Engineer: The target is a DUF1149 family protein from Enterococcus faecium: MKVIREKIQVEEFSYFKISYSDGEETILSLTLKKNHEDFYELYLHVYLILENCQFVGTMSQRFSLQAENPTEERQLIYQEISFSLINELLKSFFKLIKCLVYEITEITFDEPGIKLSFIFE

The starting nanobody, numbered sequentially along its chain, is: QVQLQESGGGLVQAGGSLRLSCKASGITFSPDVMTWYRQAPGKERELVALIDKDDNFYTVDSVKGRFTISRDNVQNTVYLEMNNLKPEDTAVYYCNAPLPDEPERYWGQGTQVTVSS

Computed backbone of the complex, before any changes:
Amino acid sequence: MKVIREKIQVEEFSYFKISYSDGEETILSLTLKKNHEDFYELYLHVYLILENCQFVGTMSQRFSLQAENPTEERQLIYQEISFSLINELLKSFFKLIKCLVYEITEITFDEPGIKLSFIFE
Amino acid sequence: QVQLQESGGGLVQAGGSLRLSCKASGITFSPDVMTWYRQAPGKERELVALIDKDDNFYTVDSVKGRFTISRDNVQNTVYLEMNNLKPEDTAVYYCNAPLPDEPERYWGQGTQVTVSS
């Protein structure tokens, strides 16, 4: 199955300096949408709570699927999106988030940036 | 020895365009991330745009839709195409890339962009 991906679109990625975290937790929310023109859009909504700051953002990526053999053509008829594909798209989002957090926190605090370790829940 | 060389700055009128270039020399691999920063007089250095090696990118809201970041992984060059320039874009522009085994970030001299009204 060939996956044709567009570039990640970052709608927002905002930084807020805070003095402390008041019991809030990091939240990551996924939304998968299918449009009627055979494109899918995966949205990642991000609310990162760190010790001295927080980030709020939305990113999306459009993709389409192209069958490379008759078996895959049948899979597309059933419109099934594999869990492994969603995870692969998530890796790209997380890589970009890690870069953004590192760059923004380094310049903001004038010290080595924060390297994220993603904790999933 | 790794070096970052920014170029392409200059004086332009508001509404004009410039294309900045930054070549990374002395490396044998494509950096995972390349960035553009800027620093206006009396202000802190700020992130402008970032691009990863898969060409996923981010631009800050103040330049979104006006600036485009791109890269050439063969030449290890990052570009910043700036359109519809405004006087508030006046700054020294710096590129950067994380380097292996470097404890601190390496900065070049930058390239001056001046936008007149």

Analyst: All the structures and binding outcomes here are computed, not measured.

Engineer: What do the binder mutations Y58H in CDR2 and R105I in CDR3 do?

Analyst: Predicted affinity falls sharply against the starting design, our reference. There, Y58 packs against target V10, F13 and L100 and hydrogen-bonds to the F13 backbone, while R105 forms salt bridges with target E103 and E106. Histidine is more polar and isoleucine uncharged, so either could hurt, but no reliable pose emerges to show how.

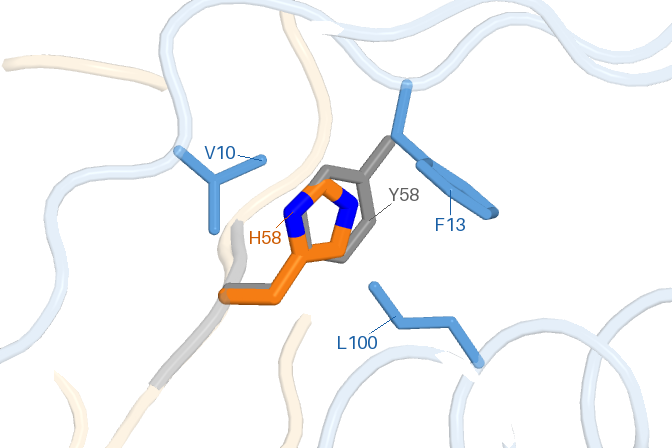
Y58H overlaid on the reference pose near target V10, F13 and L100, with the old side chain gray, the new orange and target residues blue. These views use one predicted model apiece and draw its polar contacts as dashes; a bond that most other predictions lack is treated as absent in the text.

Engineer: What about L50F and D55L, both in CDR2?

Analyst: The calculation strongly disfavors them and cannot place the variant confidently. In the reference, L50 lies against target helix residues C99, L100 and E103, and D55 against target K7. Phenylalanine may crowd the helix, while leucine removes a negative charge beside a lysine.

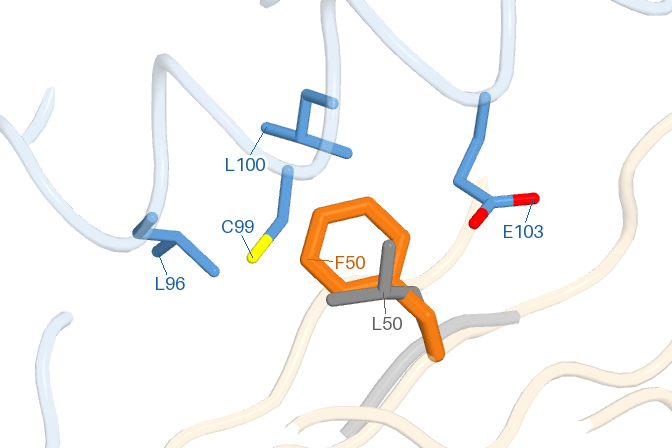
L50F overlaid near target L96, C99, L100 and E103.

Engineer: And D54N in CDR2 with Y58N?

Analyst: This variant is predicted to bind much more weakly, with no dependable pose. D54 only grazes target K7 and K95, so I suspect the loss of the ring at 58: small, polar asparagine is a poor match for a hydrophobic patch.

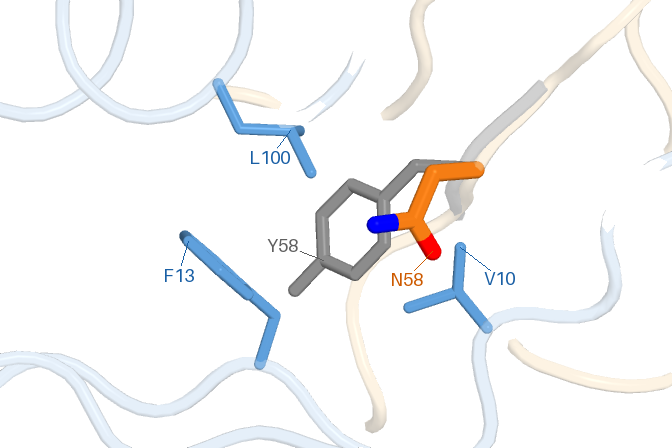
Y58N overlaid near target V10, F13 and L100.

Engineer: How does D55M with R105H fare?

Analyst: The modelled interaction gets far weaker, and the pose is uncertain. Methionine removes the charge beside target K7, and histidine, short and mostly neutral, is unlikely to bridge the two target glutamates as arginine does.

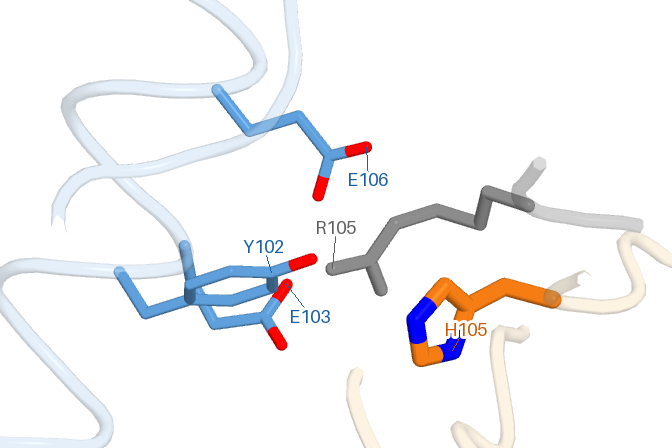
R105H overlaid near target Y102, E103 and E106.

Engineer: What happens with D55G and Y58F?

Analyst: Predicted affinity rises, and this becomes the reference. F58 keeps the packing on target V10, F13 and L100 without tyrosine's hydrogen bond, suggesting that the ring matters more than the hydroxyl. G55 hardly reaches target K7, and binder framework residue R45 loses contact with target I107. Glycine might relax the loop, but the contacts don't explain the gain.

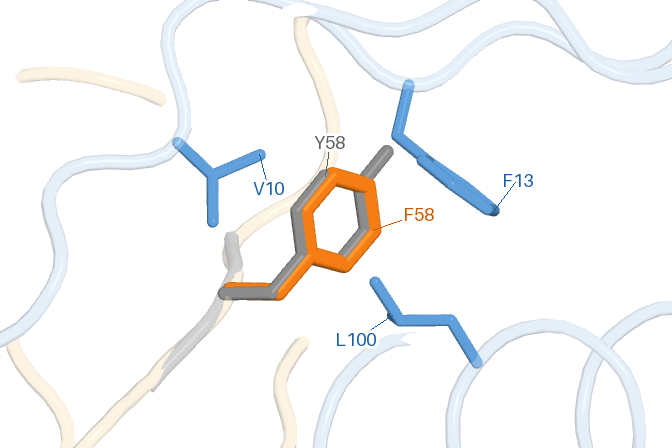
Y58F beside target V10, F13 and L100.

Engineer: Next, L50F with N56Y in CDR2?

Analyst: The predicted effect is strongly negative, leaving no trustworthy pose. In the reference, L50 touches target C99 and L100, while N56 packs on target I8 and hydrogen-bonds to its backbone. Both replacements are bulky and may not fit.

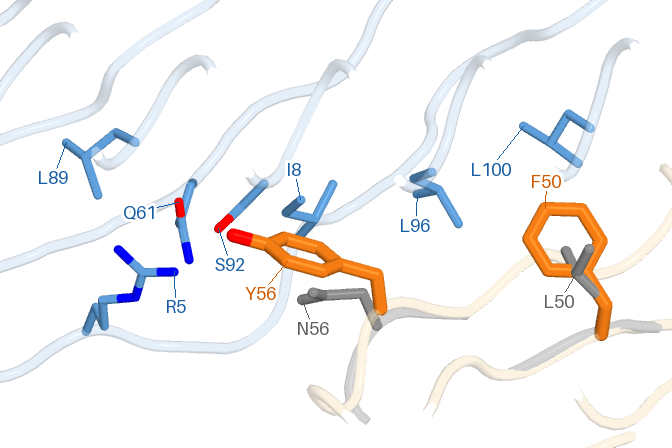
N56Y and L50F overlaid near target R5, I8, L96, L100 and neighbors.

Engineer: And V33H in CDR1 with N56D?

Analyst: The calculation strongly favors this pair, so it carries forward as the reference. H33 retains valine's contact with target C99 and adds packing and a hydrogen bond to E103. D56 keeps the I8 contacts and gains a salt bridge with target R5. Elsewhere, binder R45 regains I107, L50 regains E103, and D54 makes a backbone hydrogen bond with K7. Both mutations add a polar partner without sacrificing packing, so either could contribute.

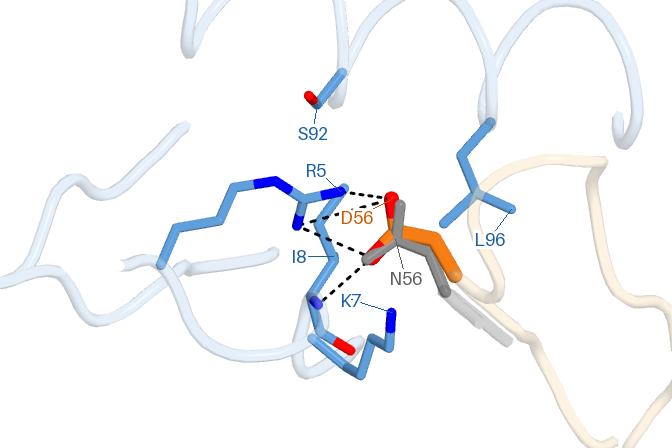
N56D beside target R5, K7, I8, S92 and L96.

Engineer: What about T35S in CDR1 with R105N?

Analyst: Predicted affinity drops steeply, and the binder has no clear placement. Serine lacks the methyl group of T35, which rests against target E103, and neutral asparagine cannot replace the salt bridges of R105.

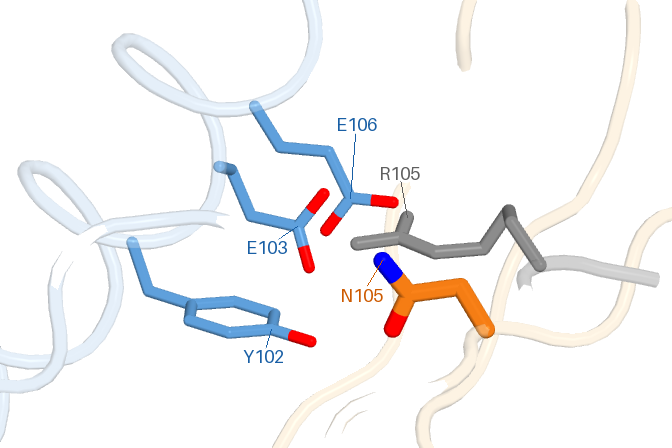
R105N overlaid near target Y102, E103 and E106.

Engineer: Suppose we combine H33V with P98W in CDR3?

Analyst: The modelled interaction gets much weaker. V33 still touches target C99 but loses E103, while tryptophan, like proline, packs only on target Y102. Binder T35 also loses E103, and D54 loses its K7 hydrogen bond and K95 packing. That fits a useful role for H33, though tryptophan's bulk could share the blame.

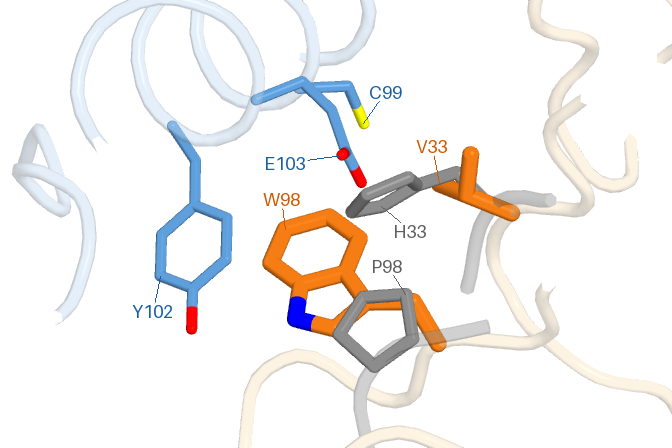
H33V and P98W beside target C99, Y102 and E103.

Engineer: How about D52E in CDR2 with R105L?

Analyst: They are heavily disfavored by the calculation, which finds no convincing pose. D52 only brushes target K95, L96 and C99, and a longer glutamate might crowd them. Leucine offers no charge to the glutamates that R105 engages.

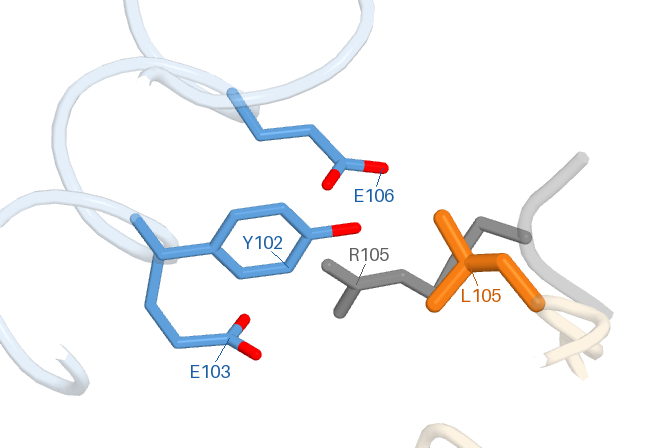
R105L overlaid near target Y102, E103 and E106.

Engineer: And D54N with R105K?

Analyst: The variant is predicted to bind far more weakly, and its pose is unreliable. In the reference, D54 forms a salt bridge with target K95, which asparagine cannot. Lysine keeps the charge at 105 but lacks arginine's broad, forked tip, which may be needed to span E103 and E106.

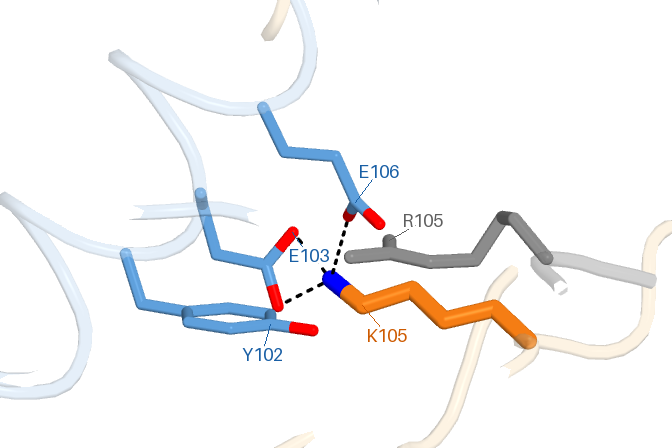
R105K beside target Y102, E103 and E106.

Engineer: What do D56S and F58L do?

Analyst: Their predicted effect is negative and large. S56 still packs on target I8 but loses both the backbone hydrogen bond and the R5 salt bridge. L58 reaches the same residues as phenylalanine, while binder D54 loses its K7 bond and K95 packing. The missing polar contacts seem the likelier cause.

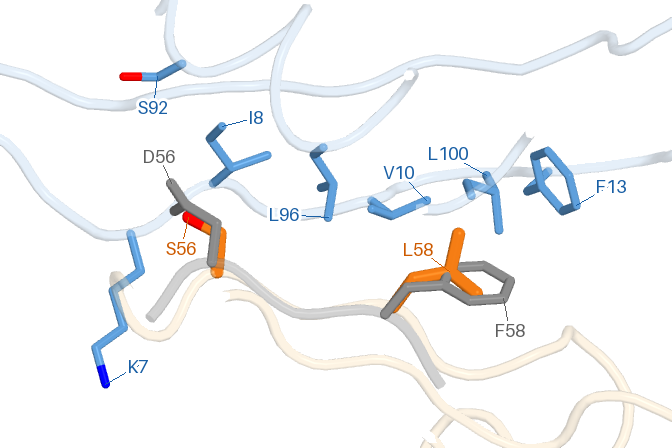
D56S and F58L beside target K7, I8, V10, F13, L100 and neighbors.

Engineer: Then D56L with P98R?

Analyst: Predicted affinity falls a long way. L56 packs on target I8 and L96 but gives up aspartate's polar contacts, and binder T35 and D54 lose contacts too. Yet R98 adds a hydrogen bond to target Y102 and salt bridges to E103 and E106, and binder D52 pairs with K95. These gains apparently cannot offset the losses.

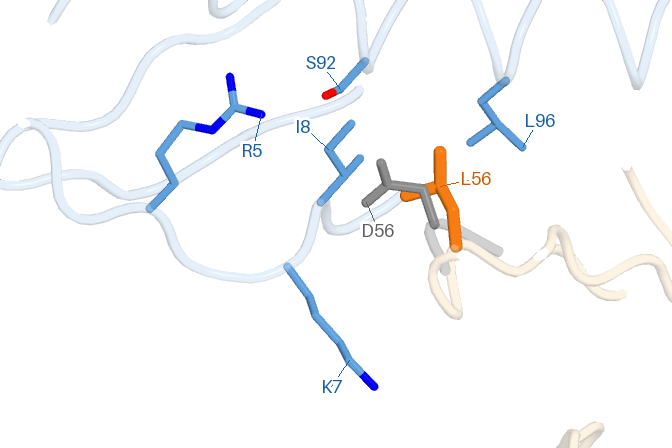
D56L beside target R5, K7, I8, S92 and L96.

Engineer: What about L50V and F58Y?

Analyst: Predicted affinity is essentially unchanged, so the reference stays. V50 keeps target L100 but lets go of C99 and E103, and Y58 packs where phenylalanine does. A smaller hydrophobic residue at 50 and either ring at 58 seem tolerated, unless their effects cancel.

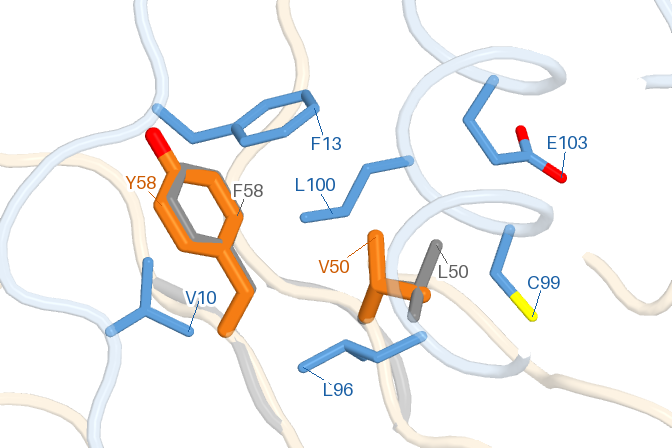
F58Y and L50V beside target V10, F13, L96, C99, L100 and E103.

Engineer: And D56S with R105Q?

Analyst: The modelled interaction weakens greatly, with no credible pose. Both replacements are neutral, removing the charges that pair with target R5 and with E103 and E106, which plausibly loosens two anchors at once.

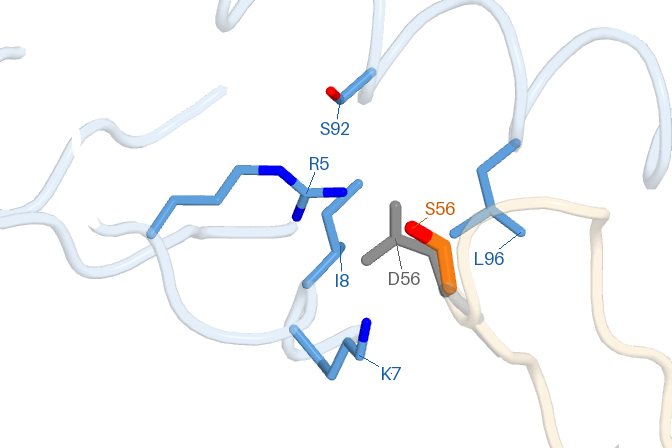
D56S overlaid near target R5, K7, I8, S92 and L96.

Engineer: How do L50N and D52E fare?

Analyst: The calculation strongly disfavors them, and the pose is unresolved. Asparagine would put a polar amide where leucine meets target C99 and L100, and glutamate lengthens a side chain already grazing that helix. Either could be responsible.

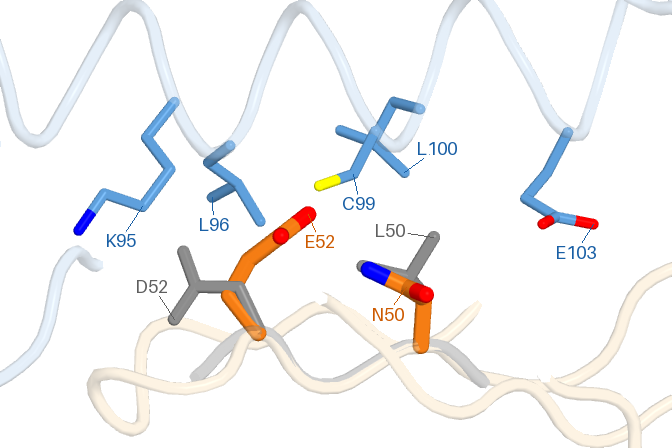
L50N and D52E overlaid near target K95, L96, C99, L100 and E103.

Engineer: Which design is best overall?

Analyst: The one carrying V33H, D55G, N56D and Y58F, predicted to bind far more tightly than the start and with a confidently modelled interface: QVQLQESGGGLVQAGGSLRLSCKASGITFSPDHMTWYRQAPGKERELVALIDKDGDFFTVDSVKGRFTISRDNVQNTVYLEMNNLKPEDTAVYYCNAPLPDEPERYWGQGTQVTVSS

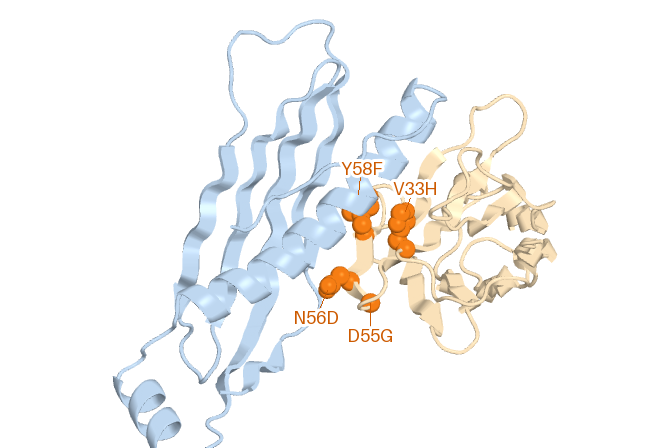
The final complex, with the target pale blue, the binder pale orange and the changed side chains as orange spheres.

Engineer: So what does this target want from a binder?

Analyst: The predictions favor hydrophobic packing flanked by matched charges. They point to an aromatic ring at binder 58 against target V10, F13 and L100, and leucine, or perhaps valine, at 50. Short acids at 56 and 54 pair with target R5 and K95, while arginine at 105 meets E103 and E106. Target E103 also takes hydrogen bonds from binder H33 and framework Y37, and binder K64 holds the backbone of target V10 and E11.

Since the mutations come in pairs, individual roles remain inferences. Still, the predictions argue against replacing R105, neutralizing 54 or 56, lengthening D52, putting bulky or polar residues at 50, and placing histidine or asparagine at 58.